Nanobody design against a U-box protein from Emiliania huxleyi

A surface made mostly of loops, with nonpolar side chains lying among acidic and basic ones, poses an awkward chemical problem: a binder has to cover the greasy parts without stripping water from charges it cannot pair. The site on this U-box domain-containing protein from Emiliania huxleyi was such a surface. All structures and binding outcomes here were predicted by computer, and none was measured.

Target sequence: MAVQAEERRAAEAQGPSAAAEAPAAREEEPPADFICPITTELMIDPVMAADGHAYERTAMERWLATKSTSPMTGEALEHTFLSTIHVLRRQIREWQQARA

Starting nanobody: EVQLVESGGGLVQPGGSLRLSCAASGRISRFAVMAWYRQAPGKGRELVAGITGPGLTGYADSVKGRFTISRDNAKNTLYLQMNSLRPEDTAVYYCAAGRILFPPDEWSRPEEYDYWGQGTLVTVSS

Computed backbone of the complex, before any changes:
């Protein structure tokens, strides 16, 4: 039974597909990973919270001023420190430039 | 202007089921939190269930295990599946939405929501 190759290729071969060939004049919604769960807007200064999820820095700072729970799960956060996610910030900027 | 329109209300016998829909005129992906509220005759408006964009849900104790909130971004629609209905569930049900997320303990504060629907009546005959 050799179904594993199909599932793995689908997951790992996310290469050019019909979706990737979408007409150049049309852009998709931003990837969900680039959208802040709090503001529902594209992040400018993405930070990682204790829950391992990314948020807009200013939105998460405002959240933490009144709560110590994860916006994603509702569970208590182990700490309130926020770390800039430099790779994600660059990826978002590059995605924006590609949309032009 | 964003508009929310509820549908699916009606008359149902105790123990029955209904599914409410709330259609939005814009993309519901722009709402960080959505909720169903209800108002029974002579009572204040109360939270029934809430859901965030990422899918965190919460329910009033009176409906836990019987009601399920869900959202479908592709259809721009919020749903409330109501099972095992009882006469005390009789109320006008309202859809509400907020653009910015607020903590679950604030979901029961109507003033936090930016948009409201007109309501749909659910009557559960005794």
């Amino acid at each position: 039974m050799a179904v594993q190759a199909e599932e793995r290729r689908a997951a790992e071969a996310q290469g050019p597909s019909a979706a990737a060939e979408a007409p150049a004049a049309r852009e998709e919604e931003p990837p969900a990973d680039f959208i802040c769960p709090i503001t529902t807007e594209l992040m400018i200064d993405p930070v990682m919270a204790a829950d391992g999820h990314a948020y807009e820095r200013t939105a998460m700072e405002r959240w933490l001023a009144t709560k110590s729970t994860s916006p994603m799960t509702g569970e208590a956060l182990e700490h309130t420190f926020l770390s800039t996610i430099h790779v994600l910030r660059r990826q978002i900027r590059e995605w924006q430039q590609a949309r032009a | 202007e964003v508009q929310l329109v509820e549908s699916g209300g009606g008359l149902v016998q105790p123990g029955g089921s209904l599914r409410l829909s709330c259609a939005a005129s814009g993309r519901i992906s722009r709402f960080a939190v959505m909720a169903w509220y209800r108002q029974a005759p002579g009572k204040g408006r109360e939270l029934v269930a809430g859901i965030t964009g990422p899918g965190l849900t919460g329910y009033a104790d009176s409906v836990k295990g019987r009601f399920t909130i869900s959202r479908d971004n592709a259809k721009n629609t919020l749903y409330l599946q109501m099972n095992s209905l009882r006469p005390e569930d009789t109320a006008v049900y309202y859809c509400a939405a907020g653009r910015i997320l607020f903590p679950p303990d604030e979901w029961s504060r109507p003033e936090e929501y930016d948009y409201w629907g007109q309501g749909t009546l659910v009557t559960v005959s005794s």

Numbering is sequential along each chain and follows no antibody scheme. In the starting model, the binder's CDR1 made a salt bridge from R27 to target E29 and a backbone hydrogen bond from R30 to target T40. In CDR2, P54 and L56 rested on target M72 and T73, respectively. In CDR3, L101 lay against target I38, W63 and P71, and P103 against target W63 and K67.

1. The first design combined A32W in CDR1 with R99E in CDR3. The alanine had grazed target P37, I38 and T40, and the arginine target I38, T39 and T40. The pair was computed to be strongly unfavorable relative to the start and was dropped. No reliable complex emerged. A bulky indole may have crowded the target loop, or the charge reversal may have disturbed CDR3, but the effects could not be separated.

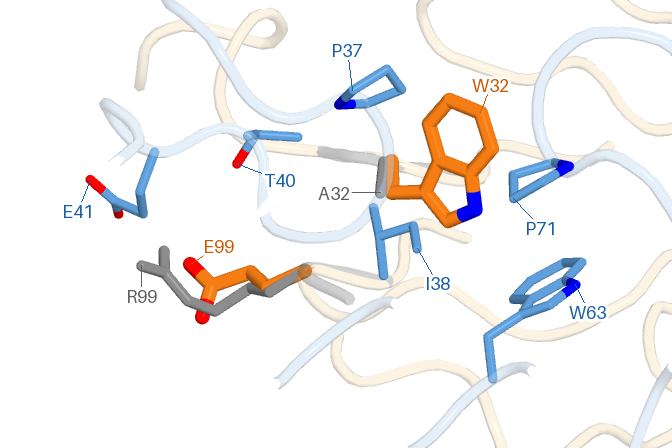
A32W and R99E near target P37, I38 and T40, with old side chains in gray, new ones in orange and target residues in blue. Each close-up shows one of several predicted models, with close polar atoms joined by dashes; the text follows the consensus of the predictions, so the two can differ.

2. P54V replaced the CDR2 proline that rested on target M72. This swap was computed to be unfavorable, so the starting design stayed. The valine's contacts could not be assigned with confidence. Although nonpolar, a short, branched side chain may have suited the methionine less well than a ring did.

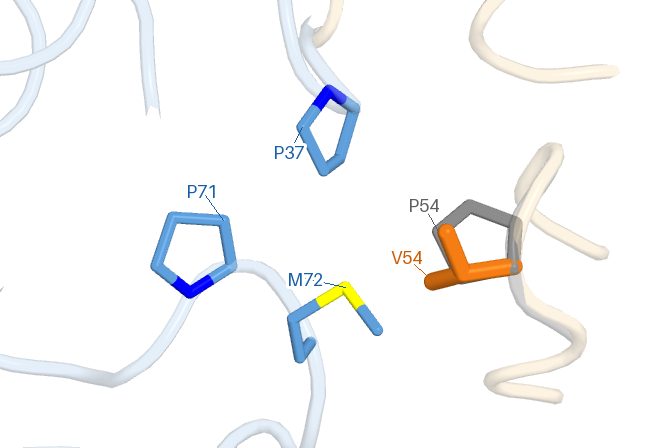
P54V beside target P37, P71 and M72.

3. Also in CDR2, L56K put a lysine in place of the leucine lying against target T73. The computed effect was strongly unfavorable, and leucine was retained. The binder's placement became uncertain. One possible reason was the cost of bringing a charged amine into a spot with no acid to pair with it.

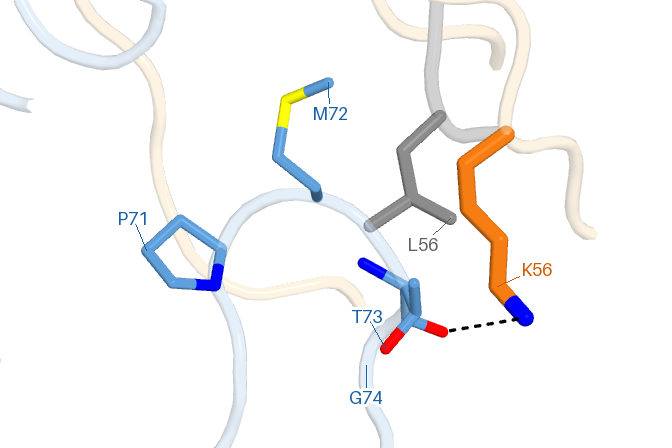
L56K with the target loop from P71 to G74.

4. I100A trimmed a CDR3 isoleucine that only brushed target I38 and T39. Against the start, it was computed to be highly unfavorable and was set aside. There was no dependable model of the complex, and the light original contacts did not explain so large a loss. Perhaps the position needed a side chain long enough to reach the target.

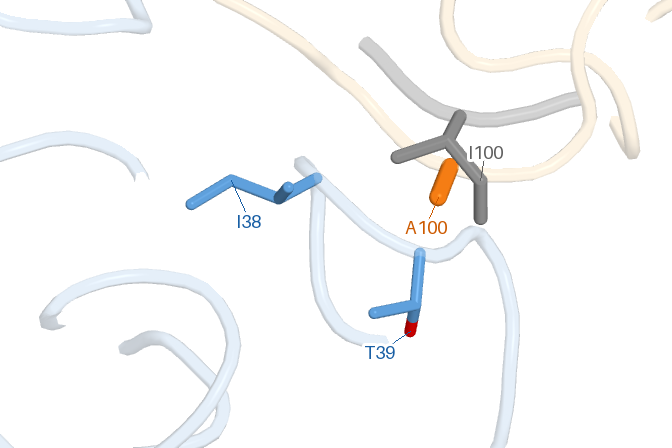
I100A next to target I38 and T39.

5. L101V shortened the CDR3 leucine that nestled against target I38, W63 and P71 and shared a main-chain hydrogen bond with that I38. Valine was computed to be strongly unfavorable and was not kept. No trustworthy binding geometry remained. Being shorter and branched next to the backbone, valine probably could not fill the same hydrophobic patch.

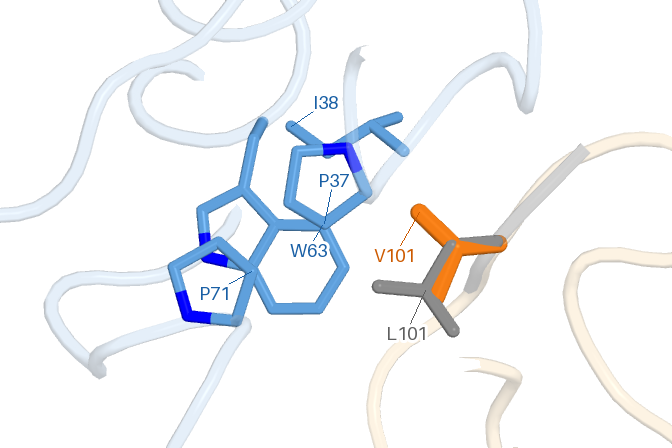
L101V among target P37, I38, W63 and P71.

6. This design paired R30H in CDR1 with I100E in CDR3. The arginine's backbone had hydrogen-bonded to target T40, while the isoleucine had skimmed target I38 and T39. Together the swaps were computed to be roughly neutral, leaving the start as the best design so far. In a shifted pose, H30 kept the backbone bond, E100 lay against target T39 and formed a salt bridge with target R62, and binder S29 gained a hydrogen bond to target E29. Either these additions were worth little, or one swap offset the other.

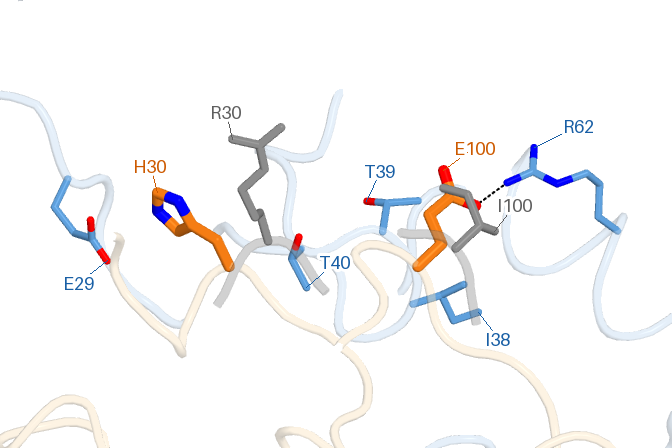
R30H and I100E with target E29, T39, T40 and R62.

7. I100L exchanged the same isoleucine, at the edge of target I38 and T39, for its isomer. The change was computed to be unfavorable and was discarded. The variant could not be placed reliably on the target. Since leucine matches isoleucine in size and is similarly greasy, hydrophobic bulk alone seemed insufficient here.

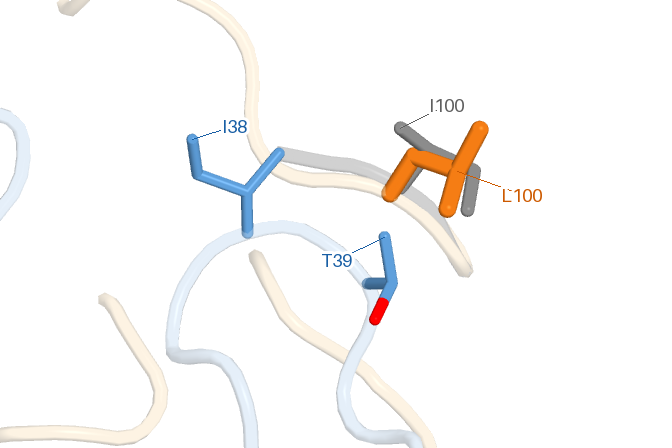
I100L alongside target I38 and T39.

8. I100E was next made alone, again replacing the isoleucine that lightly met target I38 and T39. It was computed to be favorable and became the best design so far. The binder shifted, with the glutamate resting on target T39 and forming a salt bridge to target R62. Its methylenes probably supplied packing while carrying the carboxylate out to the arginine. Comparison with design 6 suggested that R30H had cancelled this benefit, even though the backbone bond at position 30 had survived.

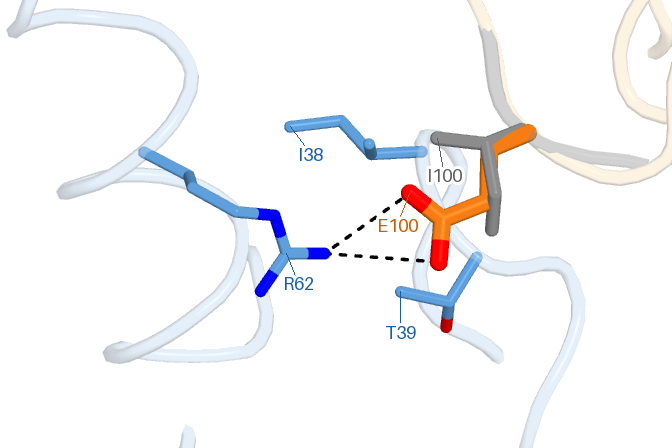
I100E with target I38, T39 and R62.

9. With E100 in place, P54F put an aromatic ring where the CDR2 proline had met target M72. The computed result was favorable, and the swap was carried forward. F54 covered target P37 as well as M72, although binder L56 lost its contact with target T73. Aromatic faces pack well against proline rings and methionine sulfur, which may explain why phenylalanine helped where valine had not.

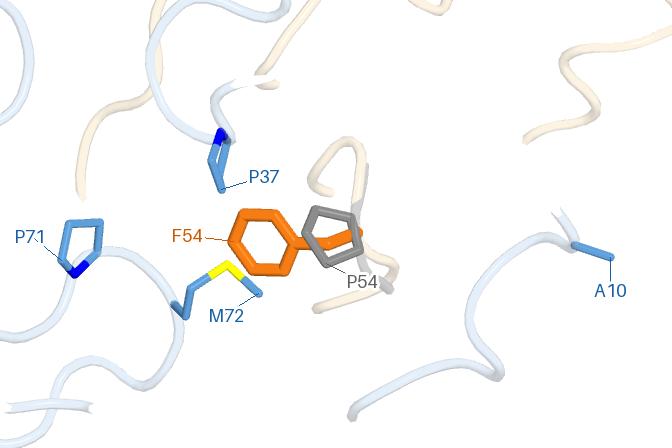
P54F near target P37, P71 and M72.

10. S29R in CDR1 came together with P104I in CDR3. The serine had made glancing contact with target E29 and T40, and the proline had no consistent partner. This combination was computed to be favorable, and both swaps joined the best design so far. Binder R29 lay along target E29 and formed a salt bridge with it, while I104 still had no lasting contact. As the pose adjusted, binder F54 reached target P71, binder L56 regained target T73, and binder D105 paired with target K67. The added arginine was a plausible contributor, but removing a proline could also have reshaped CDR3, so neither swap could take the credit alone.

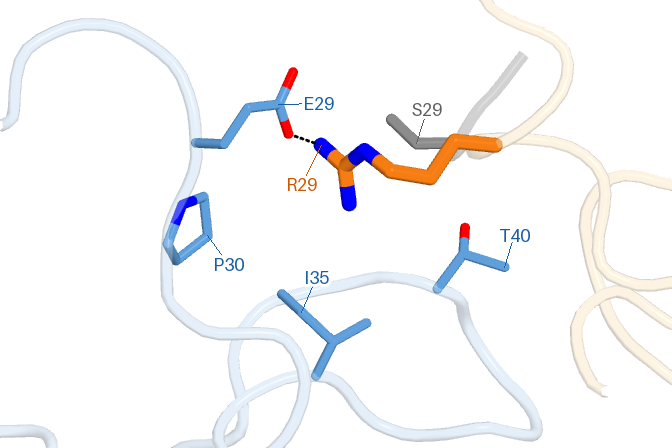
Binder S29R with target E29, P30, I35 and T40.

11. E100D removed a methylene from the CDR3 glutamate that lay on target T39 and paired with target R62. Despite the conserved charge, it was computed to be strongly unfavorable, and glutamate stayed. Aspartate only grazed target I38, T39 and R62, with no salt bridge. The binder moved, its E46 and L47 meeting target M1 and V3 and its T57 making a main-chain hydrogen bond with target E6. The acid apparently needed glutamate's reach, and contacts with the target's N-terminus did not compensate.

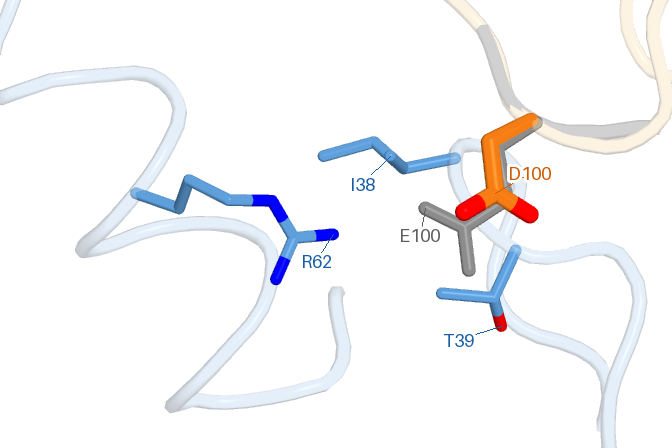
E100D beside target I38, T39 and R62.

12. R27Y and F102A changed the CDR1 arginine paired with target E29 and a CDR3 phenylalanine that brushed target W63. The design was computed to be unfavorable, and neither swap was kept. Y27 rested on target P23 with the salt bridge gone, while A102 remained at the fringe of target W63. In the altered pose, binder R99 gained a backbone hydrogen bond to target T40, and binder E100 moved its packing from target T39 to I38. Losing the charge pair may have mattered, though so might losing bulk at position 102.

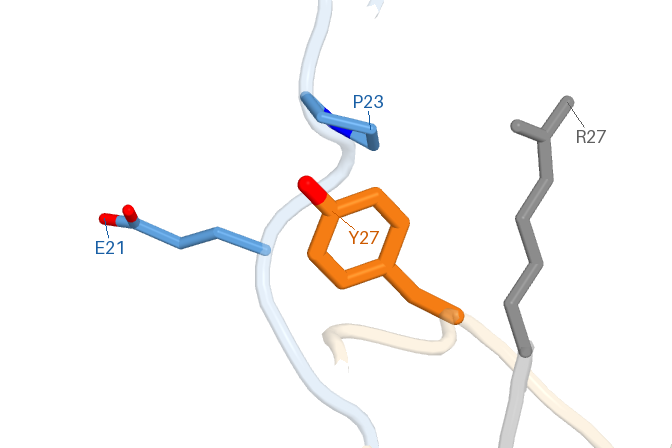
R27Y near target E21 and P23.

13. F102I changed only that CDR3 phenylalanine on the margin of target W63. It was computed to make essentially no difference, so the best design so far kept F102. Isoleucine touched the tryptophan just as lightly, but the pose shifted. Binder E106 gained packing and a salt bridge with target K67, binder R27 lost its bridge to target E29, and binder R30 traded its backbone bond to target T40 for packing. Gains and losses may have balanced, and an aromatic ring seemed dispensable here.

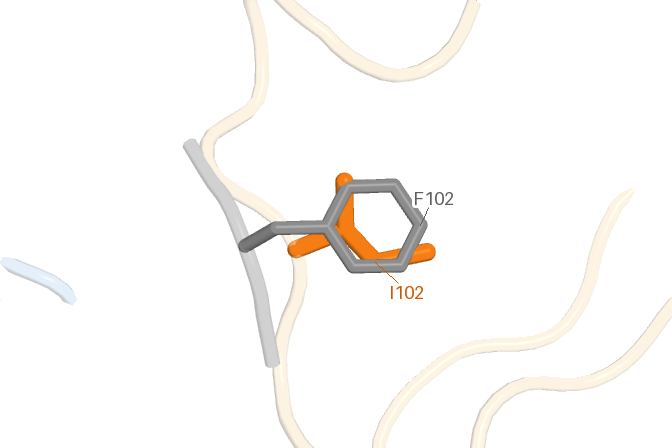
F102I, with no target residue close enough to be drawn.

14. F31T put a small polar residue in place of a CDR1 phenylalanine that scarcely met target T40. The computed outcome was highly unfavorable, and the swap was dropped. No convincing complex was obtained, and the original contact did not account for the loss. The ring may instead have supported the binder's own loop structure.

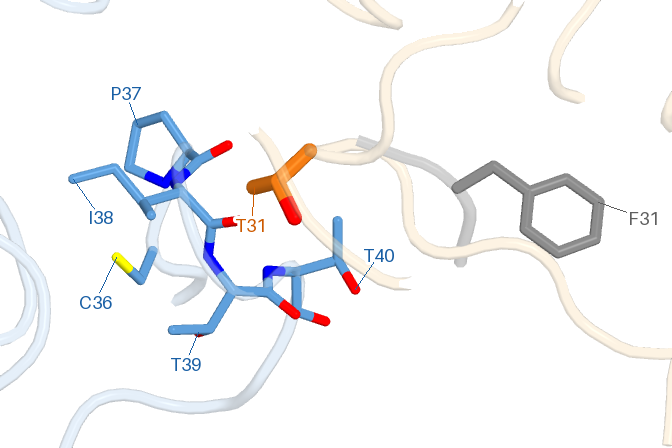
F31T with the target stretch from C36 to T40.

15. F54P restored the original CDR2 proline where phenylalanine now spanned target P37, P71 and M72. The reversion was computed to be unfavorable, so F54 remained. The pose changed, and proline reached only target M72. This agreed with design 9 and supported the idea that broader coverage of the nonpolar patch was useful.

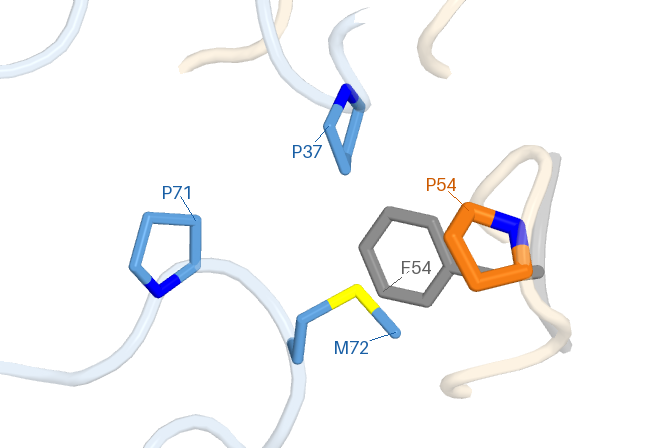
F54P against target P37, P71 and M72.

16. F54W in CDR2 was combined with D105S in CDR3. The phenylalanine had covered target P37, P71 and M72, and the aspartate had paired with target K67. Together they were computed to be unfavorable and were not adopted. W54 kept target P37 and M72 but not P71, and S105 found no steady partner. Binder R27 also lost its bridge to target E29, and binder L56 left target T73. An oversized ring, the missing acid or both could have been responsible.

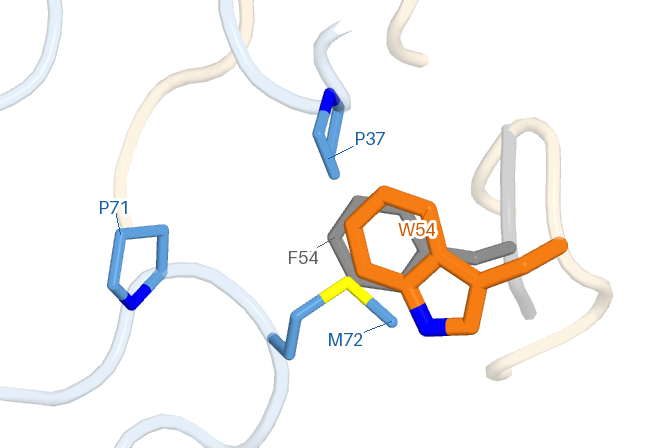
F54W with target P37, P71 and M72.

The best design overall was design 10, carrying S29R, P54F, I100E and P104I. Its binding was computed to be far more favorable than that of the start, and its interface was modelled with confidence.

Final nanobody: EVQLVESGGGLVQPGGSLRLSCAASGRIRRFAVMAWYRQAPGKGRELVAGITGFGLTGYADSVKGRFTISRDNAKNTLYLQMNSLRPEDTAVYYCAAGRELFPIDEWSRPEEYDYWGQGTLVTVSS

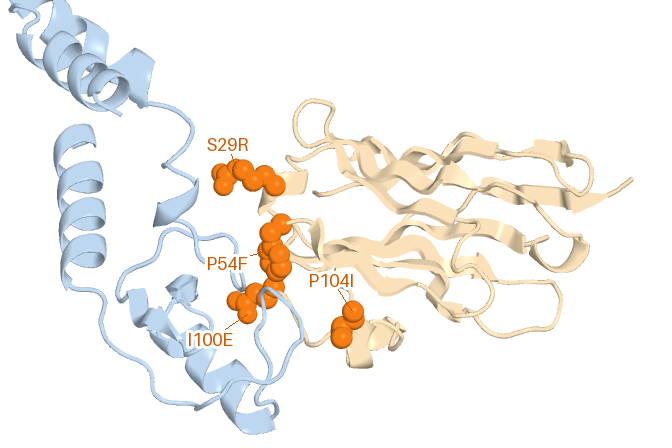
The whole final complex, with the target in pale blue, the binder in pale orange and side chains that differ from the start as orange spheres.

For this target, the predictions favored a nonpolar center bordered by complementary charges. At the center, they favored leucine at binder position 101, against target I38, W63 and P71, and phenylalanine at 54, across target P37, P71 and M72. Binder L56 on target T73 and binder P103 on target W63 and K67 extended that surface. Around it, the clearest preference was for glutamate at binder position 100, long enough to reach target R62. The favored design also set binder R27 and R29 against target E29, binder D105 against target K67 and binder R30 in hydrogen bonds with target T40, although none of those positions was changed alone.

The predictions disfavored valine at binder position 101, valine or proline at 54, lysine at 56, alanine, leucine or aspartate at 100, and the combination of A32W with R99E. They also argued against treating light contact as freedom to substitute: binder F102 tolerated isoleucine, but replacing binder F31 with threonine carried a large computed cost.